# Nanobody mutations at the surface of a bacterial EndoU domain

A methionine on a loop of this bacterial EndoU nuclease domain lies against both CDR1 and CDR2 of the starting binder, a 116-residue nanobody. The effects described here, structures and outcomes alike, come from computation rather than measurement and may not reflect real binding.

Target: MGFYQLGKVGLVIFKTPIAAKGVIQLTKKTFGHTFTTHGDNMTNFLLNRAKGSGMVQGQFLNNQKAAQFILDNVSKTLNGAVNIPIPKGFPARIIMPDGTFKAATHIRLVPSGSGVKTAYPLIP

Starting binder: QVQLVESGGGLVRTGGSLRLSCAASGSSISGQPMKWYRQAPGLQREWIATIQAEGPVYYASSVEGRFTGSRENEETVYLYLNNLEPEDTAVYYCEVSIRRGRISYWGQGTQVTVSS

Here is the predicted structure of the unmutated complex.
């Protein structure tokens, strides 16, 4: 038996599966490219992308905490993408093109019809 | 296509200041971050700053606190070089990427020379 957490984007209701022991399933339907690009195992990819692009890169350092935060805040994307403040110590960072790190201050949520198309840490 | 032109380089003494400019022209650069790099003789090109359309300017740790980037408009950025040291001697380049970073355009560069 599966479990679901309900969410809302605009007037659309969606479901996100939660495993029996409370583990959020990190599906692409719900989270898009969030964890395949910005996840806690993507350090080397993001370091290389920051260096190669000259663009800072946001990374989540705990996928389950990120997923929960996104689900708790996706309703705020009613009118499009939003930047949501995160508490001090939230497991997220910014990777600089020179390979150094900074603390993230916000998470950007980019909505889809079924959750988010992507989300990532940033300093707006 | 996109053309980038840097200007403002020159010869200054240690402790001096310069303002570099980068002007871009061409379609599809609206909203794109513009970046500054430099290359000193015999070294690899080094990222210096990223100036976004919105939000903070990001700096390499080697120049943070001494260099300031700003954006006048969608096509023009500046880099203010303060408290210059001989190690800042380099050709300074601006860069913009389009098509999600698949295509990069670079200017010809402007020489900065810092004498002791």

Numbering runs sequentially along each chain, not by an antibody scheme. The methionine is target M55, contacted by binder P33, K35 and T50. Further along CDR2, binder P56 and Y58 reach the target's C-terminal residues. In the framework, W47 rests on target P97 and D98, S61 hydrogen-bonds to target D98, and E64 forms a salt bridge with target K102.

Mutations always refer to the binder, and each variant is compared with its parent, the best design so far.

## G55S, P56Y and V57T

In CDR2, binder G55 grazes target P124, P56 packs against it, and V57 makes no lasting contact. After these mutations, the binder is predicted to hold the target more tightly than the parent does, and all three carry forward.

Binder Y56 lies against target K102 and I123 and makes a backbone-to-backbone hydrogen bond with P124. Binder W47 also gains target M96, and Y58 settles against target I123. Since S55 and T57 add no contacts, the larger side chain at 56 is the likeliest contributor.

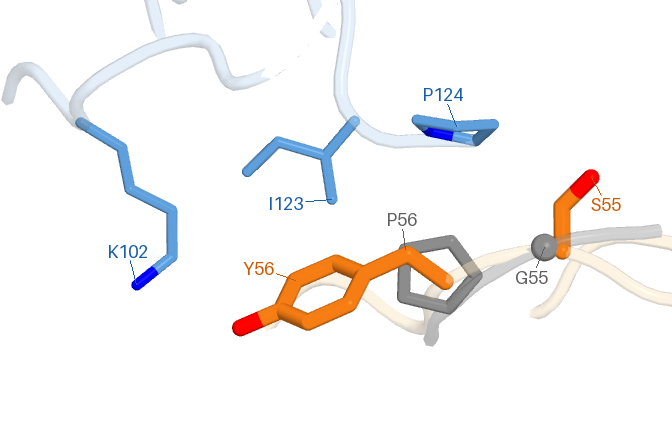
P56Y and G55S beside target K102, I123 and P124, with old side chains gray, new ones orange and target residues blue. Dashes in these pictures mark polar contacts in a single prediction; the description keeps to bonds found in a majority of the models.

## P33F, T50Y and S55F

Binder P33 and T50 pack on target M55, T50 hydrogen-bonds to the target G54 backbone, and S55 brushes target P124. The complex bearing these aromatics is predicted to be much looser than the parent's.

Binder F33 and Y50 still reach target M55, and Y50 adds V56, but the hydrogen bond disappears. Binder F55 finds no steady partner, and Y56 leaves target K102. The rings may be too bulky here.

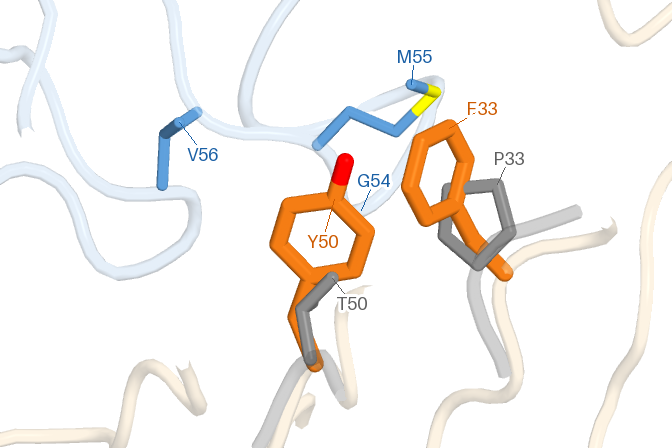
T50Y and P33F beside target G54, M55 and V56.

## S55E, Y58I and Y59L

Binder Y58 covers target V56, M96 and I123 and hydrogen-bonds to the I123 backbone, while S55 and Y59 graze target P124 and M96, respectively. This variant is expected to bind far more loosely.

Binder I58 keeps target V56 and M96 but loses I123, probably for lack of reach. Binder E55 has no steady contact, and L59 remains peripheral. Binder K35 also loses target S53 and G54, and W47 loses target M96.

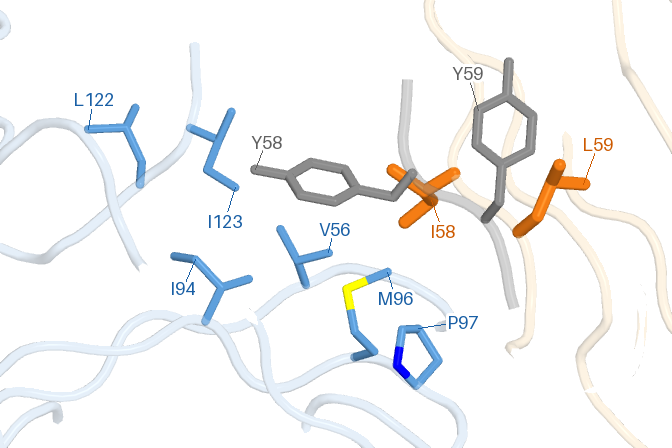
Y58I and Y59L with target V56, M96, P97 and I123.

## Y56L, Y58E and Y59N

Binder Y56 and Y58 together span target V56, M96, K102, I123 and P124, with Y59 at the edge of target M96. After these mutations, the predicted hold is far weaker than the parent's.

No reliable bound arrangement emerges, so the new contacts are unknown. Glutamate at 58 is a plausible cause, since burying a charge against hydrophobic side chains is costly.

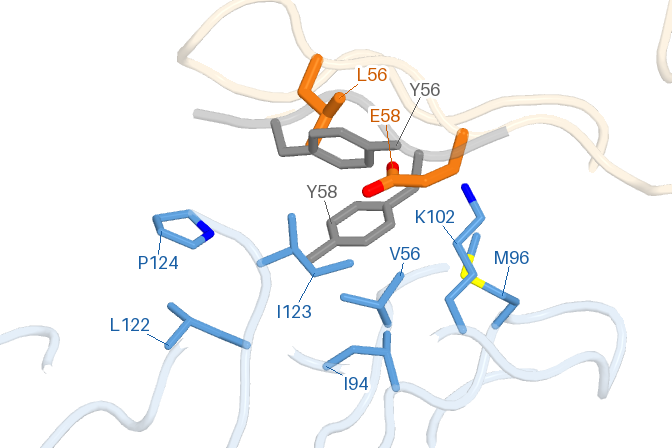
Y58E and Y56L with target V56, M96, K102, I123 and P124.

## P33Y, Y56E and Y58K

Binder P33 touches target M55, while Y56 and Y58 share target I123. The modelled complex is much looser than with the parent.

The binder cannot be placed with confidence. Trading both tyrosines for charged residues probably leaves the target's hydrophobic surface poorly covered, though bulk at 33 could also matter.

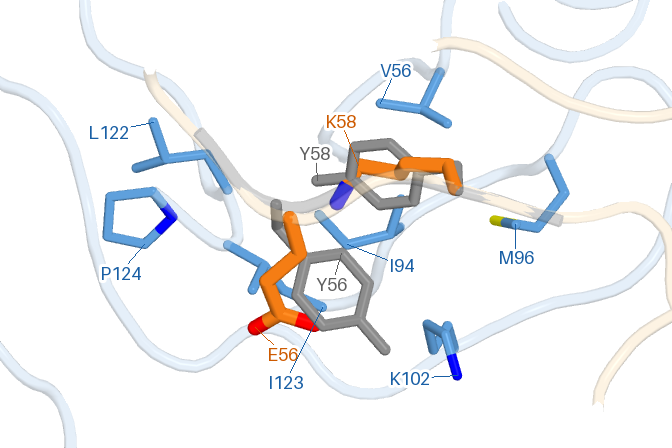
Y58K and Y56E laid onto the parent's pose, near target V56, M96, K102 and I123.

## S55N, Y58K and Y59R

Binder S55 and Y59 touch the target only lightly, whereas Y58 sits on target V56, M96 and I123. Predicted binding is far weaker.

The placement is again uncertain. Y58K recurs here with Y56 intact, which casts suspicion on the lysine without isolating it.

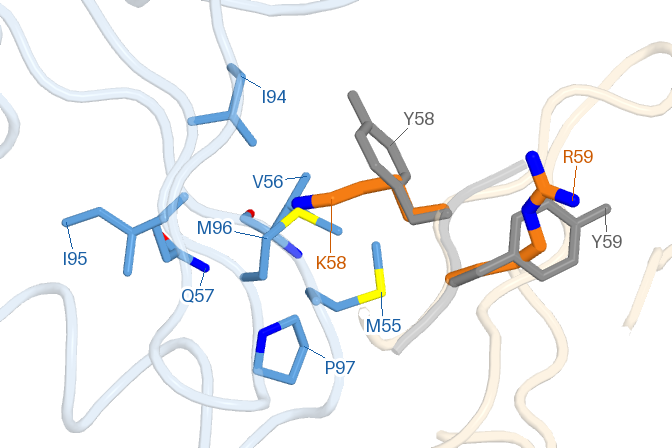
Y58K and Y59R laid onto the parent's pose, near target V56, I94, M96 and P97.

## Y56L, Y58I and Y59T

Binder Y56 contacts target K102, I123 and P124, Y58 packs and hydrogen-bonds at target I123, and Y59 skims target M96. After these mutations, the binder is expected to hold on more loosely than the parent.

Binder L56 only brushes target I123 and P124, I58 retains just target V56 and M96, and T59 stays marginal. Binder K35 loses target G54, and W47 loses target M96. Weak coverage of target I123 may explain the decline.

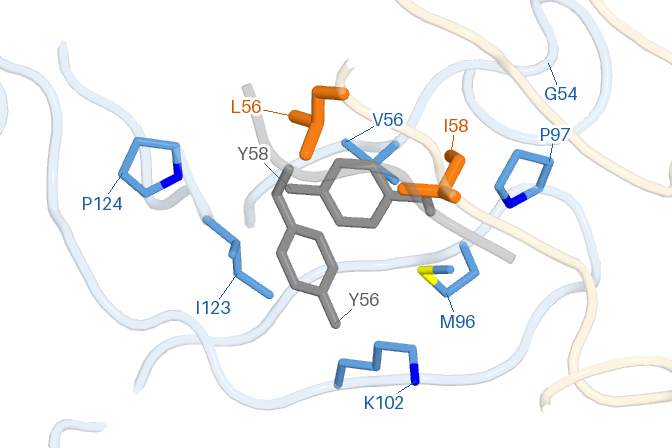
Y58I and Y56L with target V56, M96, K102, I123 and P124.

## K35T, S55L and Y58H

Binder K35 hydrogen-bonds to the target S53 backbone and packs on G54 and M55. Binder S55 grazes target P124, and Y58 covers target V56, M96 and I123. The complex is predicted to be much looser than the parent's.

Binder H58 keeps that packing without the tyrosine's hydrogen bond, but T35 scarcely reaches target G54, L55 has no steady partner, and Y56 loses target K102. The shorter side chain at 35 and the more polar ring at 58 may both contribute.

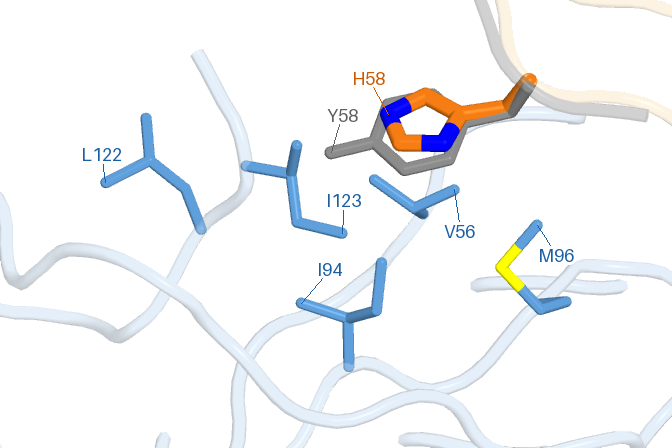
Y58H with target V56, I94, M96, L122 and I123.

## T50R, S55G and Y56A

Binder T50 engages target G54 and M55, S55 skims target P124, and Y56 lies on target K102 and I123. This variant is expected to bind far more loosely.

It has no dependable docked structure. Arginine may crowd the space that threonine fits, while alanine removes most of the packing surface at 56.

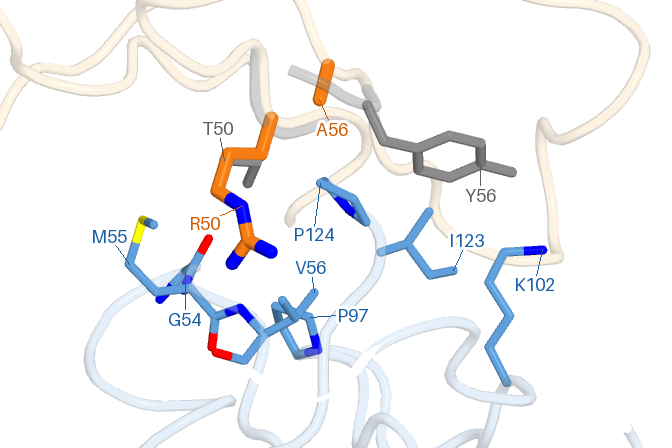
T50R and Y56A laid onto the parent's pose, near target G54, M55, K102 and I123.

## S55W, Y56E and Y59V

Binder Y56 contacts target K102, I123 and P124, while S55 and Y59 lie at the interface's rim. After these mutations, the computed hold is far weaker than the parent's.

No convincing placement emerges. Although Y58 remains and glutamate could in principle pair with target K102, a charge at 56 may be a poor substitute for hydrophobic packing.

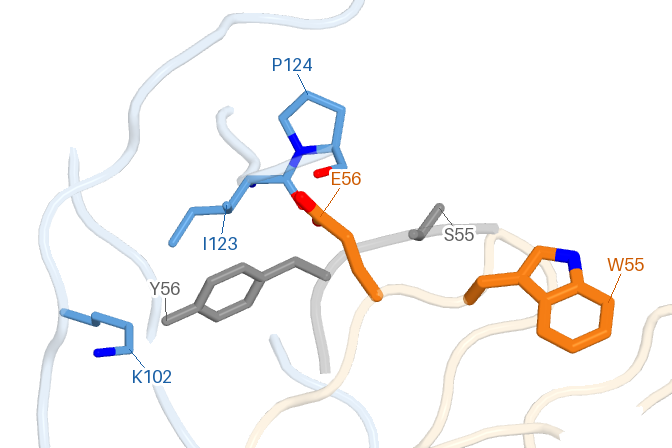
Y56E and S55W laid onto the parent's pose, near target K102, I123 and P124.

## K35R, T50N and Y58R

Binder K35, T50 and Y58 hydrogen-bond to the backbones of target S53, G54 and I123, respectively. The complex is predicted to be much looser than with the parent.

Its geometry is uncertain. All the replacements can donate hydrogen bonds, but their shapes differ, and R58 would bring charge to a hydrophobic patch.

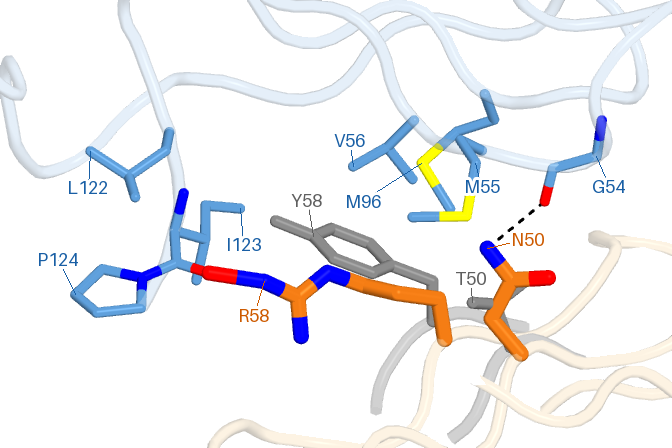
Y58R and T50N with target G54, M55, V56, M96 and I123.

## Q52P, S55G and Y58M

Binder Q52 and S55 lightly touch target M55 and P124, respectively, and Y58 covers target V56, M96 and I123. Predicted binding is far weaker.

Binder M58 preserves the packing without the hydrogen bond, and G55 still grazes target P124. However, P52 has no steady contact, and Y56 comes off target K102 and I123. Proline and glycine may alter how CDR2 presents that tyrosine.

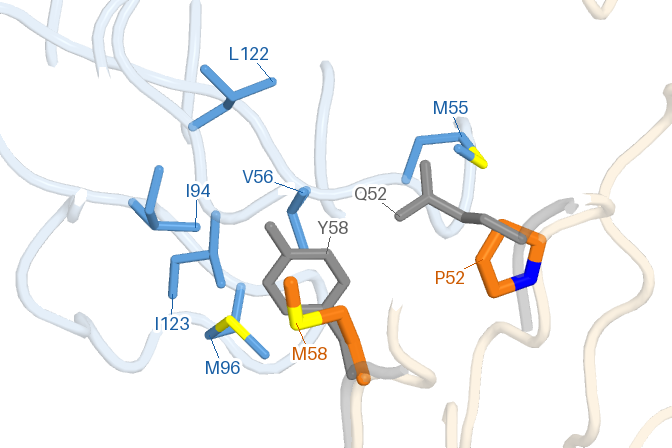
Y58M and Q52P with target M55, V56, M96 and I123.

## P33I, K35E and Y56G

Binder P33 and K35 meet target M55, K35 also bonds to the target S53 backbone, and Y56 packs on target K102 and I123. After these mutations, the binder is expected to hold on much more loosely.

Its position cannot be trusted. Glutamate cannot replace lysine as a hydrogen-bond donor, and glycine has no side chain to pack, so both ends of the site probably suffer.

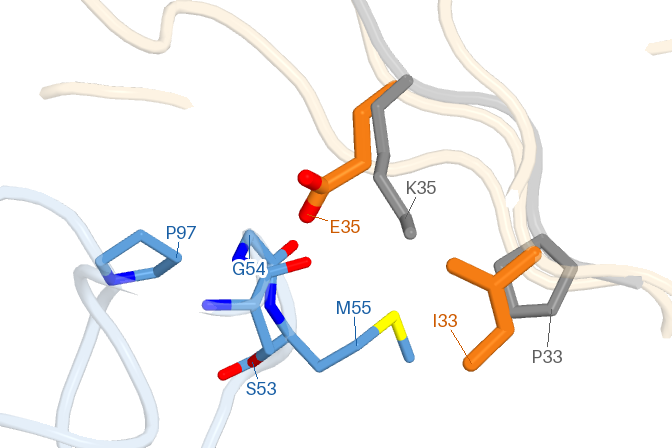
K35E and P33I laid onto the parent's pose, near target S53, G54, M55 and P97.

## S55R, Y56L and Y58F

Binder S55 grazes target P124, Y56 contacts target K102, I123 and P124, and Y58 bonds to the I123 backbone while covering target V56, M96 and I123. The complex is predicted to be tighter than the parent's, and this variant becomes the new parent.

Binder F58 keeps the tyrosine's packing, L56 packs on target I123 and P124, and R55 has no steady contact. The gain comes despite losing the hydrogen bonds from 56 and 58, binder K35's contacts with target S53 and G54, and W47's with target M96.

Leucine at 56 only brushes the target when paired with I58, so it may need a neighboring ring. A snug hydrophobic pair is a plausible explanation, though no mutation is isolated.

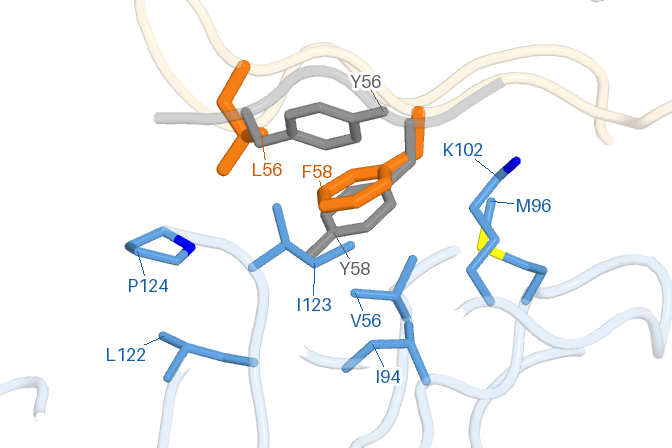
Y58F and Y56L with target V56, M96, K102, I123 and P124.

## P33M, L56Q and F58N

Binder P33 packs on target M55, L56 on target I123 and P124, and F58 on target V56, M96 and I123. This variant is expected to bind far more loosely.

Binder M33 retains target M55, but Q56 makes only glancing contact and N58 keeps only target V56. Binder K35 shifts from target M55 to G54, and R55 approaches the like-charged target R108. The polar amides probably cover the hydrophobic patch poorly.

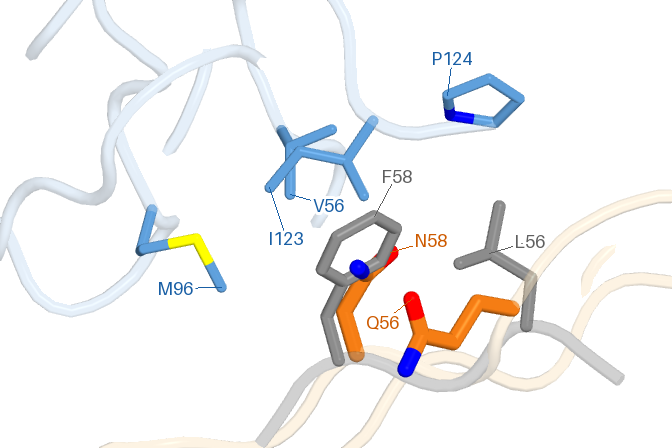
F58N and L56Q with target V56, M96, I123 and P124.

## Q52M, L56V and F58Y

In this parent, binder Q52 packs on target M55, while L56 and F58 share target I123. After these mutations, the predicted hold is far weaker.

Binder M52 keeps target M55. Binder Y58 regains its hydrogen bond to target I123 but does not pack on that residue, and binder V56 just skims target P124. Valine seems too short, and the restored bond appears not to compensate.

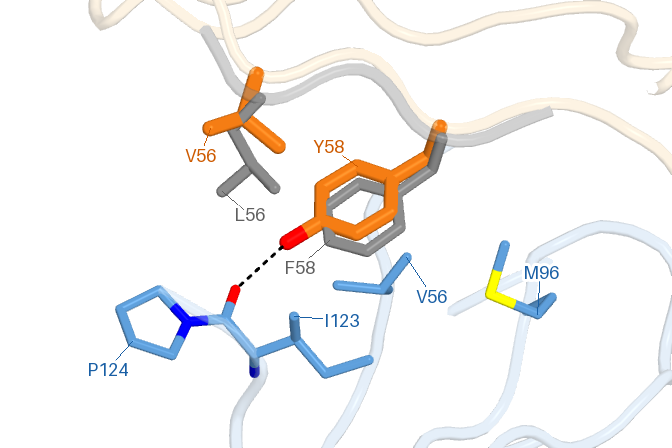
F58Y and L56V with target V56, M96, I123 and P124.

## K35N, F58L and Y59K

Binder K35 rests on target M55, F58 covers target V56, M96 and I123, and Y59 grazes target M96. The modelled complex is much looser than the parent's.

No reliable arrangement emerges to explain this. Leucine may cover less than the ring does, but shortening 35 or adding charge at 59 could also be responsible.

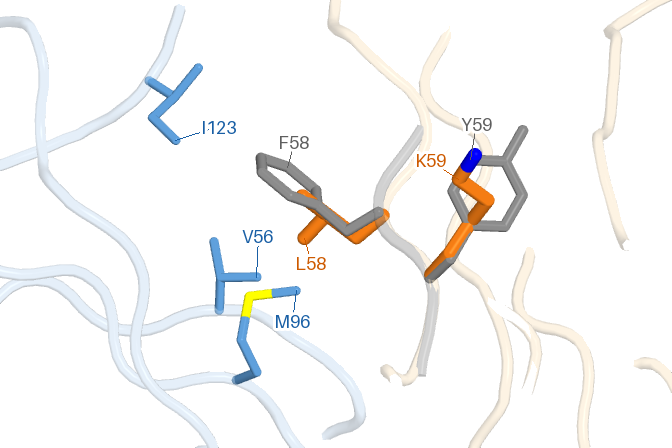
F58L and Y59K laid onto the parent's pose, near target V56, M96 and I123.

## Q32K, Q52M and L56Y

Binder Q32 has no lasting contact, Q52 packs on target M55, and L56 packs on target I123 and P124. This variant is predicted to bind more loosely than the parent.

Binder K32 stays free, and M52 keeps target M55. Binder Y56 packs only on target I123, without recovering its earlier contacts with K102 or P124. Leucine may fit better beside F58, although the other mutations could contribute.

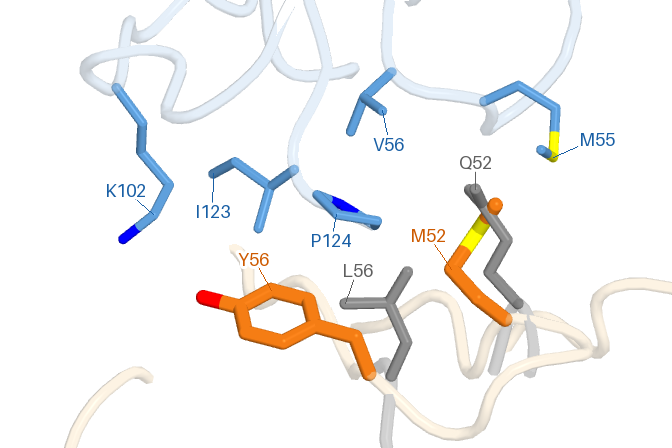
L56Y and Q52M with target M55, K102, I123 and P124.

## The resulting design

The best design overall comes from the S55R, Y56L and Y58F variant. It differs from the start by G55R, P56L, V57T and Y58F, and is predicted to bind far more tightly, with a confidently modelled interface.

Final binder: QVQLVESGGGLVRTGGSLRLSCAASGSSISGQPMKWYRQAPGLQREWIATIQAERLTFYASSVEGRFTGSRENEETVYLYLNNLEPEDTAVYYCEVSIRRGRISYWGQGTQVTVSS

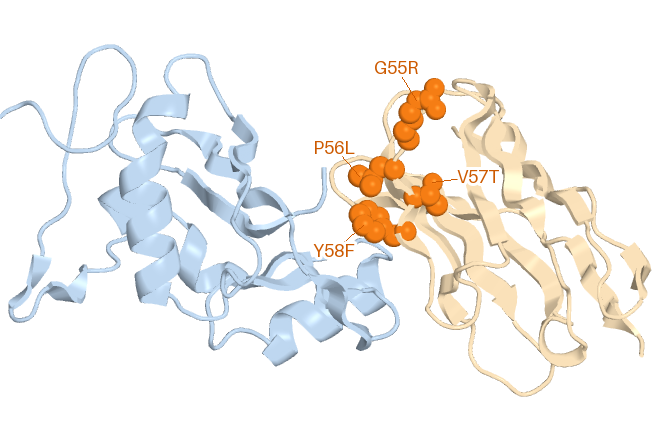
The final complex, with the target pale blue, the binder pale orange and side chains that differ from the start as orange spheres.

## What this target wants

The predictions favor hydrophobic coverage of target V56, M96, I123 and P124. Binder position 58 does best with phenylalanine or tyrosine, and the tyrosine's hydrogen bond appears dispensable. Position 56 needs a sizable hydrophobic side chain: the favored pairs are L56 with F58 and, before that, Y56 with Y58. Every variant with a charged, amide or small residue at either position is predicted to bind more weakly.

Around target M55, the predictions favor keeping binder P33, K35 and Q52 for packing, and T50 for its hydrogen bond to target G54. Bulky replacements at 33 or 50 appear only in variants with much weaker predicted binding. Binder R55, T57 and Y59 show little or no direct contact, so their roles remain unclear.

The framework completes the interface, with binder W47 on target P97 and D98, A60 and S61 at target D98, and E64 paired with target K102. These positions are never varied, and because all mutations come in groups, the evidence is stronger for combinations than for single residues. On that evidence, the predictions favor preserving the framework contacts and avoiding charge or lost packing around target I123.